# Mutating an antibody against a glutaredoxin

The target was a glutaredoxin from Cystobacterineae, a member of a family of small thiol redox proteins. The binder was an antibody Fv, made of heavy and light variable domains.

Target sequence: MKPVKIYTTTYCGYCVRAKDLLTRKGVKYEELDVTGNDDMREKLVEMSGGQRTVPQIWIGDTHVGGYSDLARLETEGRLDPLLA

Starting antibody: VH: QLQLQESGPGLVKPSETLTLTCTVSGGSISISNARLVWIRQPPGKGLEWIGHIWDSTLIYYNPSLKSRVTVSVDTSKNQFSLKLNSVAATDTALYYCARRDVGEGGRIREIWGQGTLVTVSS VL: QSALTQPASVSGSPGQSITISCTGTSSDPEKDYYVSWYQQHPGKAPELMIYKDSKRPSGVSDRFSGSKSGNTASLTISGLQAEDEADYYCSSGASGNRRVFGGGTKLTVL

Here is the predicted structure of the unmutated complex.
Amino acid sequence: MKPVKIYTTTYCGYCVRAKDLLTRKGVKYEELDVTGNDDMREKLVEMSGGQRTVPQIWIGDTHVGGYSDLARLETEGRLDPLLA
Amino acid sequence: QLQLQESGPGLVKPSETLTLTCTVSGGSISISNARLVWIRQPPGKGLEWIGHIWDSTLIYYNPSLKSRVTVSVDTSKNQFSLKLNSVAATDTALYYCARRDVGEGGRIREIWGQGTLVTVSS
Amino acid sequence: QSALTQPASVSGSPGQSITISCTGTSSDPEKDYYVSWYQQHPGKAPELMIYKDSKRPSGVSDRFSGSKSGNTASLTISGLQAEDEADYYCSSGASGNRRVFGGGTKLTVL
């Protein structure tokens, strides 16, 4: 089972939706809340290819993207293989 | 006082491989939390991103060049490099290297080399 | 193949303010990207003037300001001076972890 990391902020609706999806699938994840952390927010921008938004999700070394990317993987049946 | 300097051939024949090196001087080369970038500019035209390395590990390439391009870093020499295979006349450009550092508080410092003209001609 | 649209040229007189626009193609609220602005004088390398839509690096005059609303970023230069005559480029991330530049804007100071 590959590790899952999700970068979030406080008061983030898409972050709640992404966590809900992972929880419904029984997936354990590490949440990294970057609220008020300018250093980590800037590093997250670089790691995500310039995106200023949260959530940002990694499964192992794979950058999945945000909630809509995660949801698309699930709908397409591609999320479980990525987690394995 | 960090400075970047591109080096490599000014003339390359079609179908050959272009190799350029960017040397970092004037300070400690720390590539943690740094974006090491290659950009080109055809004569009289705009800027085109070629690719970059973030934090020594994440490598991204322009999709139009991805099949022909490799970027790499050599920390022991304070250098990072561009390799472009199978060049054609359309690869004639002024080639820049650049470095963007993420410092404390998310502050950004970005420096560019002066550029090196590469002409692809038989 | 730029996804960022800039006017080809703008002009202004010394002491005036001008604004250069940079319009992207994405309106997806989940895929919003920061914009940077670069100044390039003839024969010189580009210099970063604005990052994260509106932040100035150390050493950049506060006559340069940036903003972003919806799909459009703007660079505003107040108190125009002759040395502001240059090419200006916006830059942004894009889908697929790409970086893109706008086509550039030539600023003429009359």

The site included the target helix carrying E42, K43, E46 and M47, the loop from G49 to T53, the stretch from W58 to H63, and the helical residues Y67 to D69. Antibody residues are marked heavy or light throughout, and unmarked residues belong to the target. Numbering runs sequentially along each chain and follows no antibody scheme.

All structures and binding outcomes here came from a model's predictions, and none from an experiment. Each step mutated the best design so far, called the reference, and was compared with it.

## Step 1: R to A at heavy position 35

Changing R to A at heavy position 35, in CDR-H1, was predicted to boost binding, and the mutant became the reference. The arginine had formed a salt bridge with E46, whereas alanine made no lasting contact. Elsewhere, heavy Y60 gained a hydrogen bond to W58, light N97 gained one to the M47 backbone, and heavy I108 settled against E46, while heavy G105 lost its backbone bond to D39. The gains may have outweighed the losses.

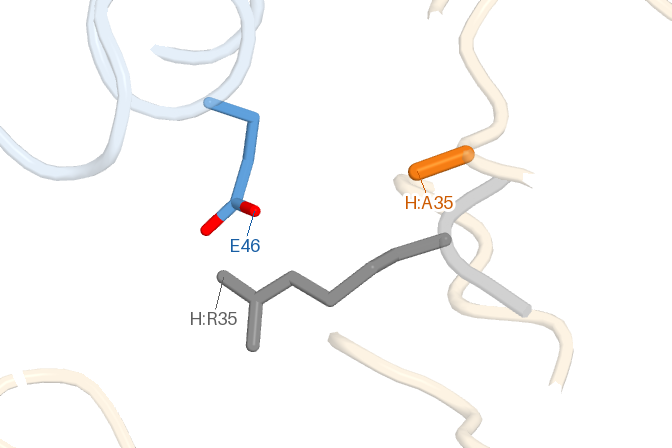
R to A at heavy position 35 beside E46, with the old side chain gray, the new one orange and the target blue. Dashes in these pictures mark polar contacts in a single prediction; the text counts only contacts that most of the models share.

## Step 2: V to L at heavy position 102

With V changed to L at heavy position 102, in CDR-H3, the model judged the antibody more likely to bind, so the mutation was carried forward. In the reference, valine rested only against E46, but leucine reached E42 and K43 as well. Charged side chains have nonpolar stems, and the longer leucine probably covered more of them.

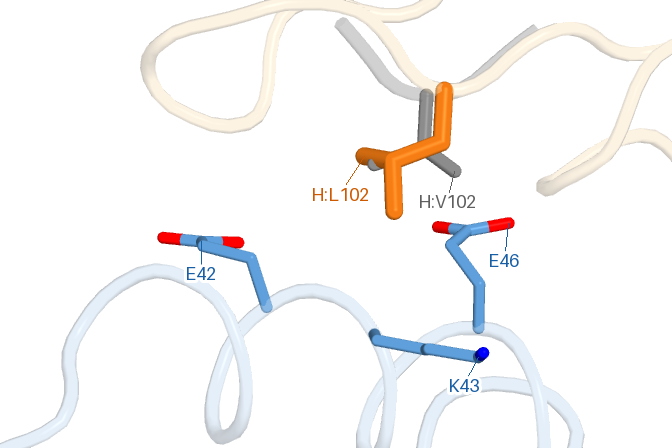
V to L at heavy position 102, with E42, K43 and E46.

## Step 3: N to W at heavy position 33 and L to M at heavy position 58

Together, N to W at heavy position 33 and L to M at heavy position 58 were predicted to diminish binding sharply, and neither was kept. The CDR-H1 asparagine had grazed K43, and the CDR-H2 leucine had lain against D61. The model could not place the mutant with confidence, leaving no new contacts to interpret. The bulky tryptophan may have crowded the helix, but the two effects could not be separated.

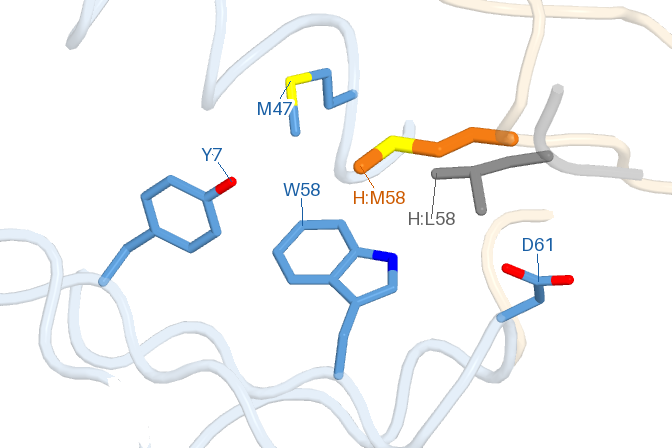
L to M at heavy position 58, with Y7, M47, W58 and D61.

## Step 4: G to A at light position 93

Mutating G to A at light position 93, in CDR-L3, made binding less likely by the model, so glycine stayed. Glycine had brushed G49, and alanine made similarly faint contact with S48, G49 and Q51. Light N97 moved its hydrogen bond from the M47 backbone to that of H63, and light Y33 lost its bond to Q51. Even a methyl group may have disturbed the fit here.

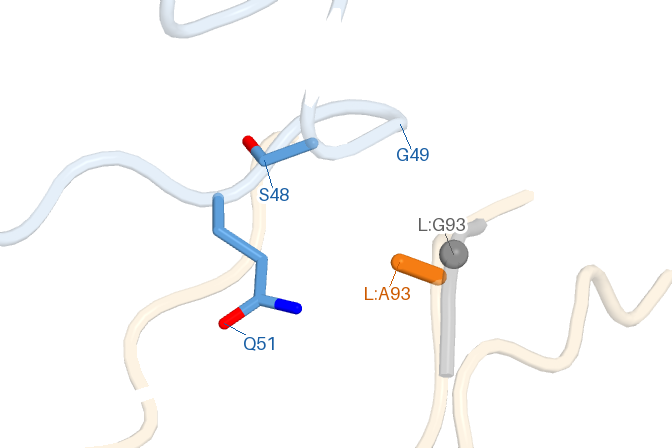
G to A at light position 93, with S48, G49 and Q51.

## Step 5: R to H at light position 99

Predicted binding diminished with R to H at light position 99, and the mutation was dropped. This CDR-L3 arginine had only skimmed G49, and histidine held no persistent contact. As in step 4, light N97 switched backbone partners and light Y33 lost its bond to Q51, suggesting that the arginine helped position nearby residues.

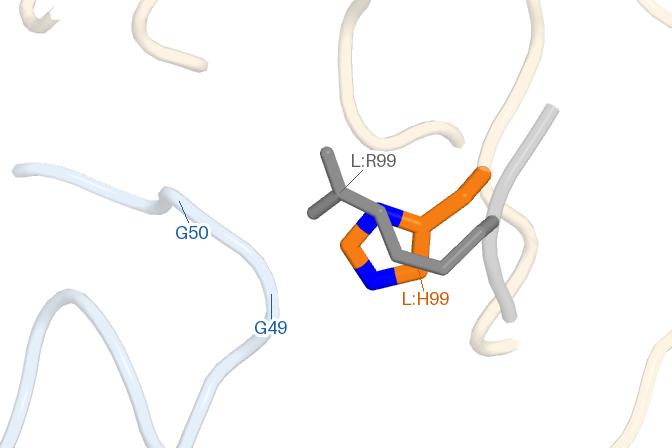
R to H at light position 99, with G49 and G50.

## Step 6: K to R at light position 31

Changing K to R at light position 31, in CDR-L1, left predicted binding about the same, and the reference stood. Both side chains formed a salt bridge with D69 and sat near the positive R72. The exchange apparently preserved the balance of attraction and repulsion.

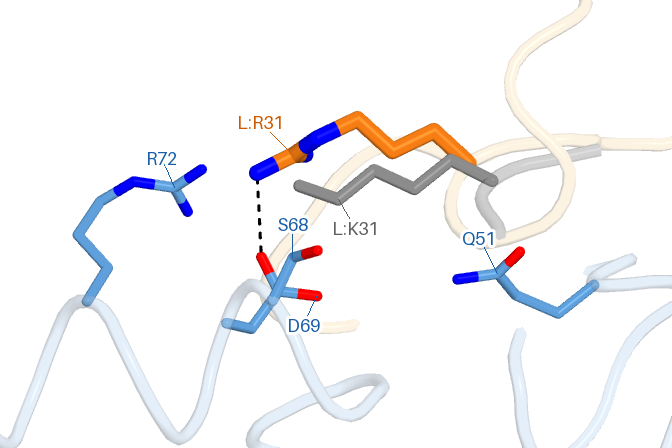
K to R at light position 31, with Q51, S68, D69 and R72.

## Step 7: A to R at heavy position 35 and E to R at heavy position 104

The combination of A to R at heavy position 35 and E to R at heavy position 104 made the antibody far more likely to bind, by the model, and both entered the reference. Where alanine had made no contact, the restored heavy R35 hydrogen-bonded to the E46 backbone, a different interaction from its original salt bridge. Heavy Y60 also gained a bond to the D61 backbone.

Heavy position 104, in CDR-H3, had no stable contact before or after. Its charge reversal might have suited the acidic E42 and E46 from a distance. Since removing heavy R35 had helped in step 1, that arginine's value may have depended on its surroundings, and neither mutation could be credited alone.

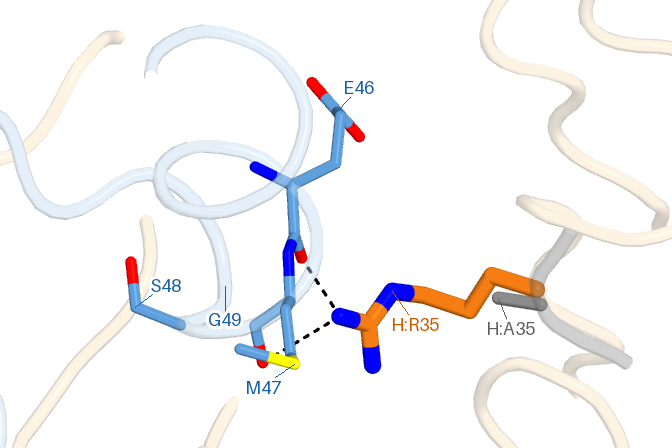
A to R at heavy position 35, with E46, M47, S48 and G49.

## Step 8: W to K at heavy position 54 and I to R at heavy position 108

Pairing W to K at heavy position 54 with I to R at heavy position 108 made binding far less likely in the model, and both were discarded. The CDR-H2 tryptophan had covered K43, E46 and M47, and the CDR-H3 isoleucine had leaned on E46. In the mutant the antibody shifted: lysine lay against H63 and bonded to its backbone, while arginine found no regular partner. Losing nonpolar cover over the helix was a plausible cause, though each mutation's share was unknown.

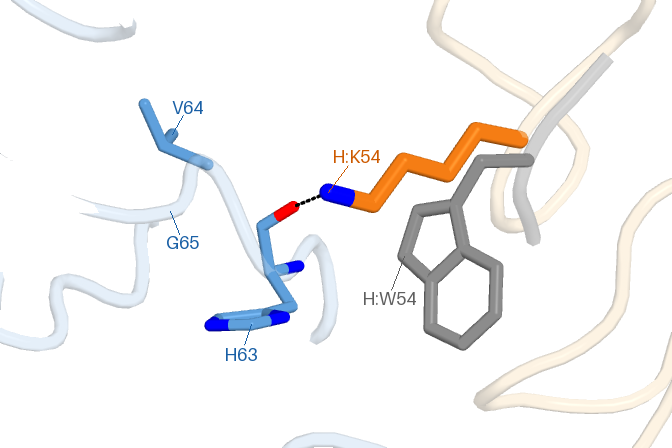
W to K at heavy position 54, with H63, V64 and G65 and the old antibody overlaid on the new pose.

## Step 9: N to Y at light position 97

A large fall in predicted binding followed N to Y at light position 97, so asparagine was retained. From CDR-L3, it had contacted H63 and hydrogen-bonded to both that residue and the M47 backbone. Tyrosine rested against S48 and H63 but made neither bond, and heavy Y60 lost its bond to the D61 backbone. A compact amide seemed to suit this spot better than a ring.

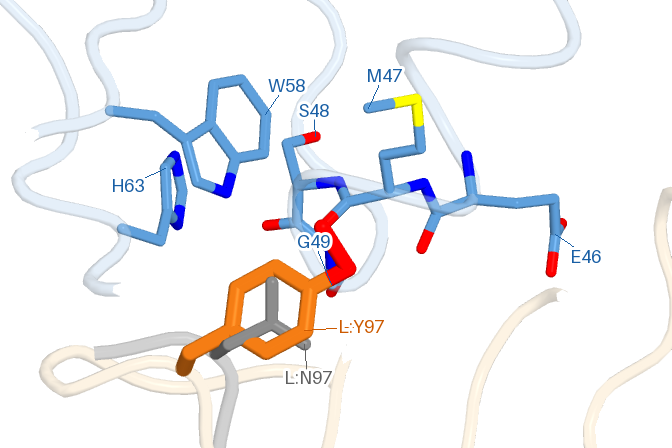
N to Y at light position 97, with E46 to G49, W58 and H63.

## Step 10: R to W at heavy position 104 and E to A at light position 30

Introducing R to W at heavy position 104 alongside E to A at light position 30 was predicted to diminish binding, and the reference was unchanged. Neither residue at heavy position 104 engaged the target steadily. Light E30, in CDR-L1, had nestled against Y14, G66 and Y67, bonding to the Y67 and S68 backbone and the S68 side chain. Alanine kept only a backbone bond to T53. Carboxylates suit the exposed amides at the start of a helix, so this loss probably mattered, although it was not isolated.

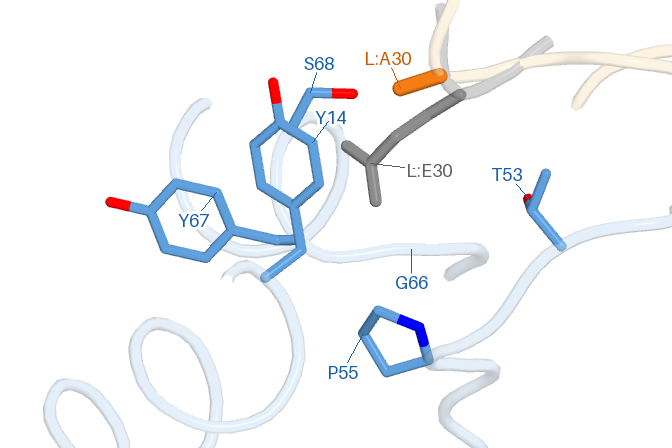
E to A at light position 30, with Y14, T53, P55, G66, Y67 and S68.

## Step 11: R to Y at heavy position 35

The antibody with R to Y at heavy position 35 was less likely to bind, by the model, and was set aside. Tyrosine kept the bond to the E46 backbone, added one to the M47 backbone and pressed against E46. However, heavy Y60 lost its bond to the D61 backbone, and light D32 lost its packing and backbone bond with R52. The local gains may have cost fit elsewhere.

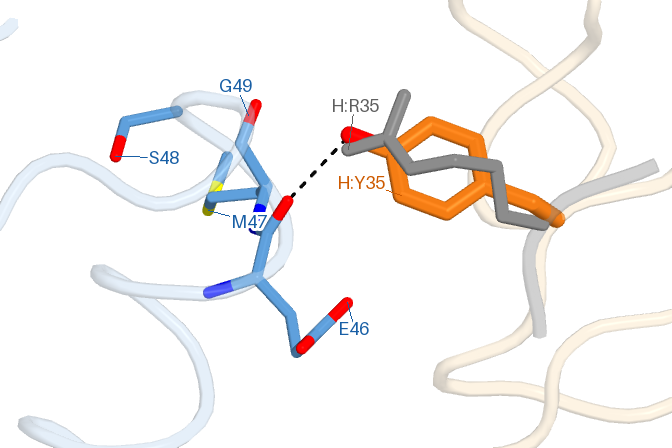
R to Y at heavy position 35, with E46, M47, S48 and G49.

## Step 12: W to L at heavy position 54

Changing W to L at heavy position 54 diminished predicted binding, so tryptophan remained. Leucine touched only M47, where the larger ring had also spanned K43 and E46. K43 gained a hydrogen bond from heavy N33 and a salt bridge with heavy D55, while light E30 lost contacts with T53, G66 and Y67. The new polar links apparently did not make up for the lost packing.

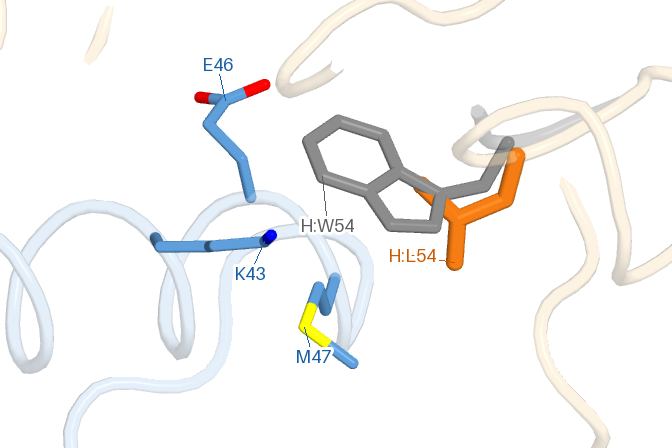
W to L at heavy position 54, with K43, E46 and M47.

## Step 13: A to L at light position 94

The model found binding less likely after A to L at light position 94, and the mutation was not kept. Neither side chain at this CDR-L3 position made sustained target contact, and light N97 actually gained contacts with S48 and H63. The contacts did not explain the decline.

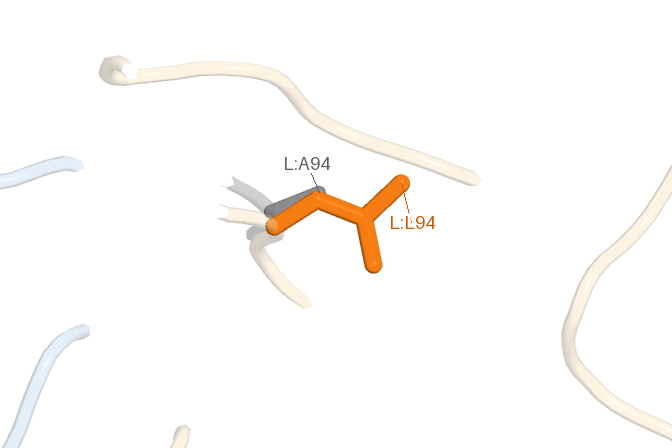
A to L at light position 94, with no target residue near enough to draw.

## Step 14: S to I at heavy position 32

With S to I at heavy position 32, in CDR-H1, the antibody was about as likely to bind as before, by the model, and serine stayed. Neither residue had a lasting target contact, which fit the neutral result.

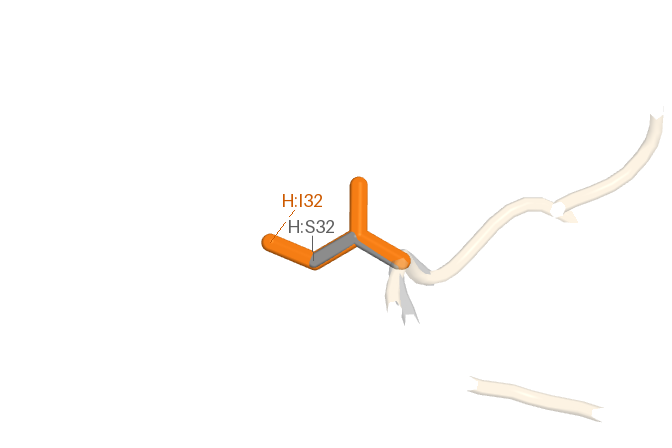
S to I at heavy position 32, with no target residue in drawing range.

## Step 15: K to Y at light position 31

Predicted binding was essentially unchanged by K to Y at light position 31, and the reference kept lysine. In place of the salt bridge, tyrosine lay against D69 and hydrogen-bonded to D69 and R72. Light E30 lost contacts with T53, G66 and Y67, so gains and losses may have cancelled.

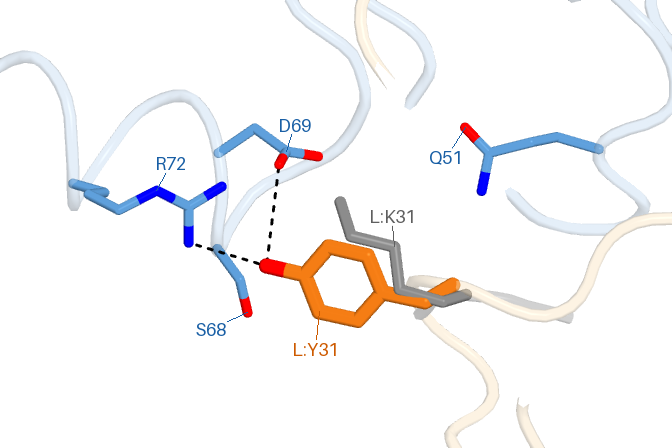
K to Y at light position 31, with Q51, S68, D69 and R72.

## The final design

The best design was the reference from step 7, which had a confidently modelled interface and was predicted to be far more likely to bind than the start. Because heavy position 35 had returned to arginine, it differed only by V to L at heavy position 102 and E to R at heavy position 104.

Final antibody: VH: QLQLQESGPGLVKPSETLTLTCTVSGGSISISNARLVWIRQPPGKGLEWIGHIWDSTLIYYNPSLKSRVTVSVDTSKNQFSLKLNSVAATDTALYYCARRDLGRGGRIREIWGQGTLVTVSS VL: QSALTQPASVSGSPGQSITISCTGTSSDPEKDYYVSWYQQHPGKAPELMIYKDSKRPSGVSDRFSGSKSGNTASLTISGLQAEDEADYYCSSGASGNRRVFGGGTKLTVL

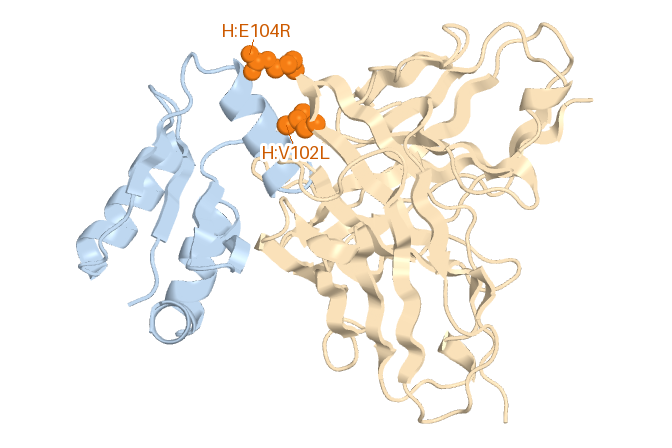
The final complex, with the target pale blue, the antibody pale orange and side chains that differ from the start as orange spheres.

## What the predictions favored

Over the helix from E42 to M47, the predictions favored broad nonpolar cover from heavy W54, heavy L102 and heavy I108, flanked by salt bridges from heavy R100 to E46 and light K52 to E42. Arginines at heavy positions 35 and 104 were favored as a pair.

Elsewhere, the modelled interface rested on well-placed polar groups: the small amide of light N97 at M47 and H63, heavy Y60 at W58 and D61, and the carboxylate of light E30 at Y67 and S68. The acidic light D32 and light D53 paired with R52, though neither was varied. Light position 31 accepted lysine, arginine or tyrosine, all of which reached D69.

The predictions argued against shrinking heavy W54, enlarging light positions 93, 94 or 97, and exchanging heavy R35 for tyrosine or light R99 for histidine. Extra contacts at one position did not guarantee better predicted binding, so each side chain had to be judged by the fit of the whole interface.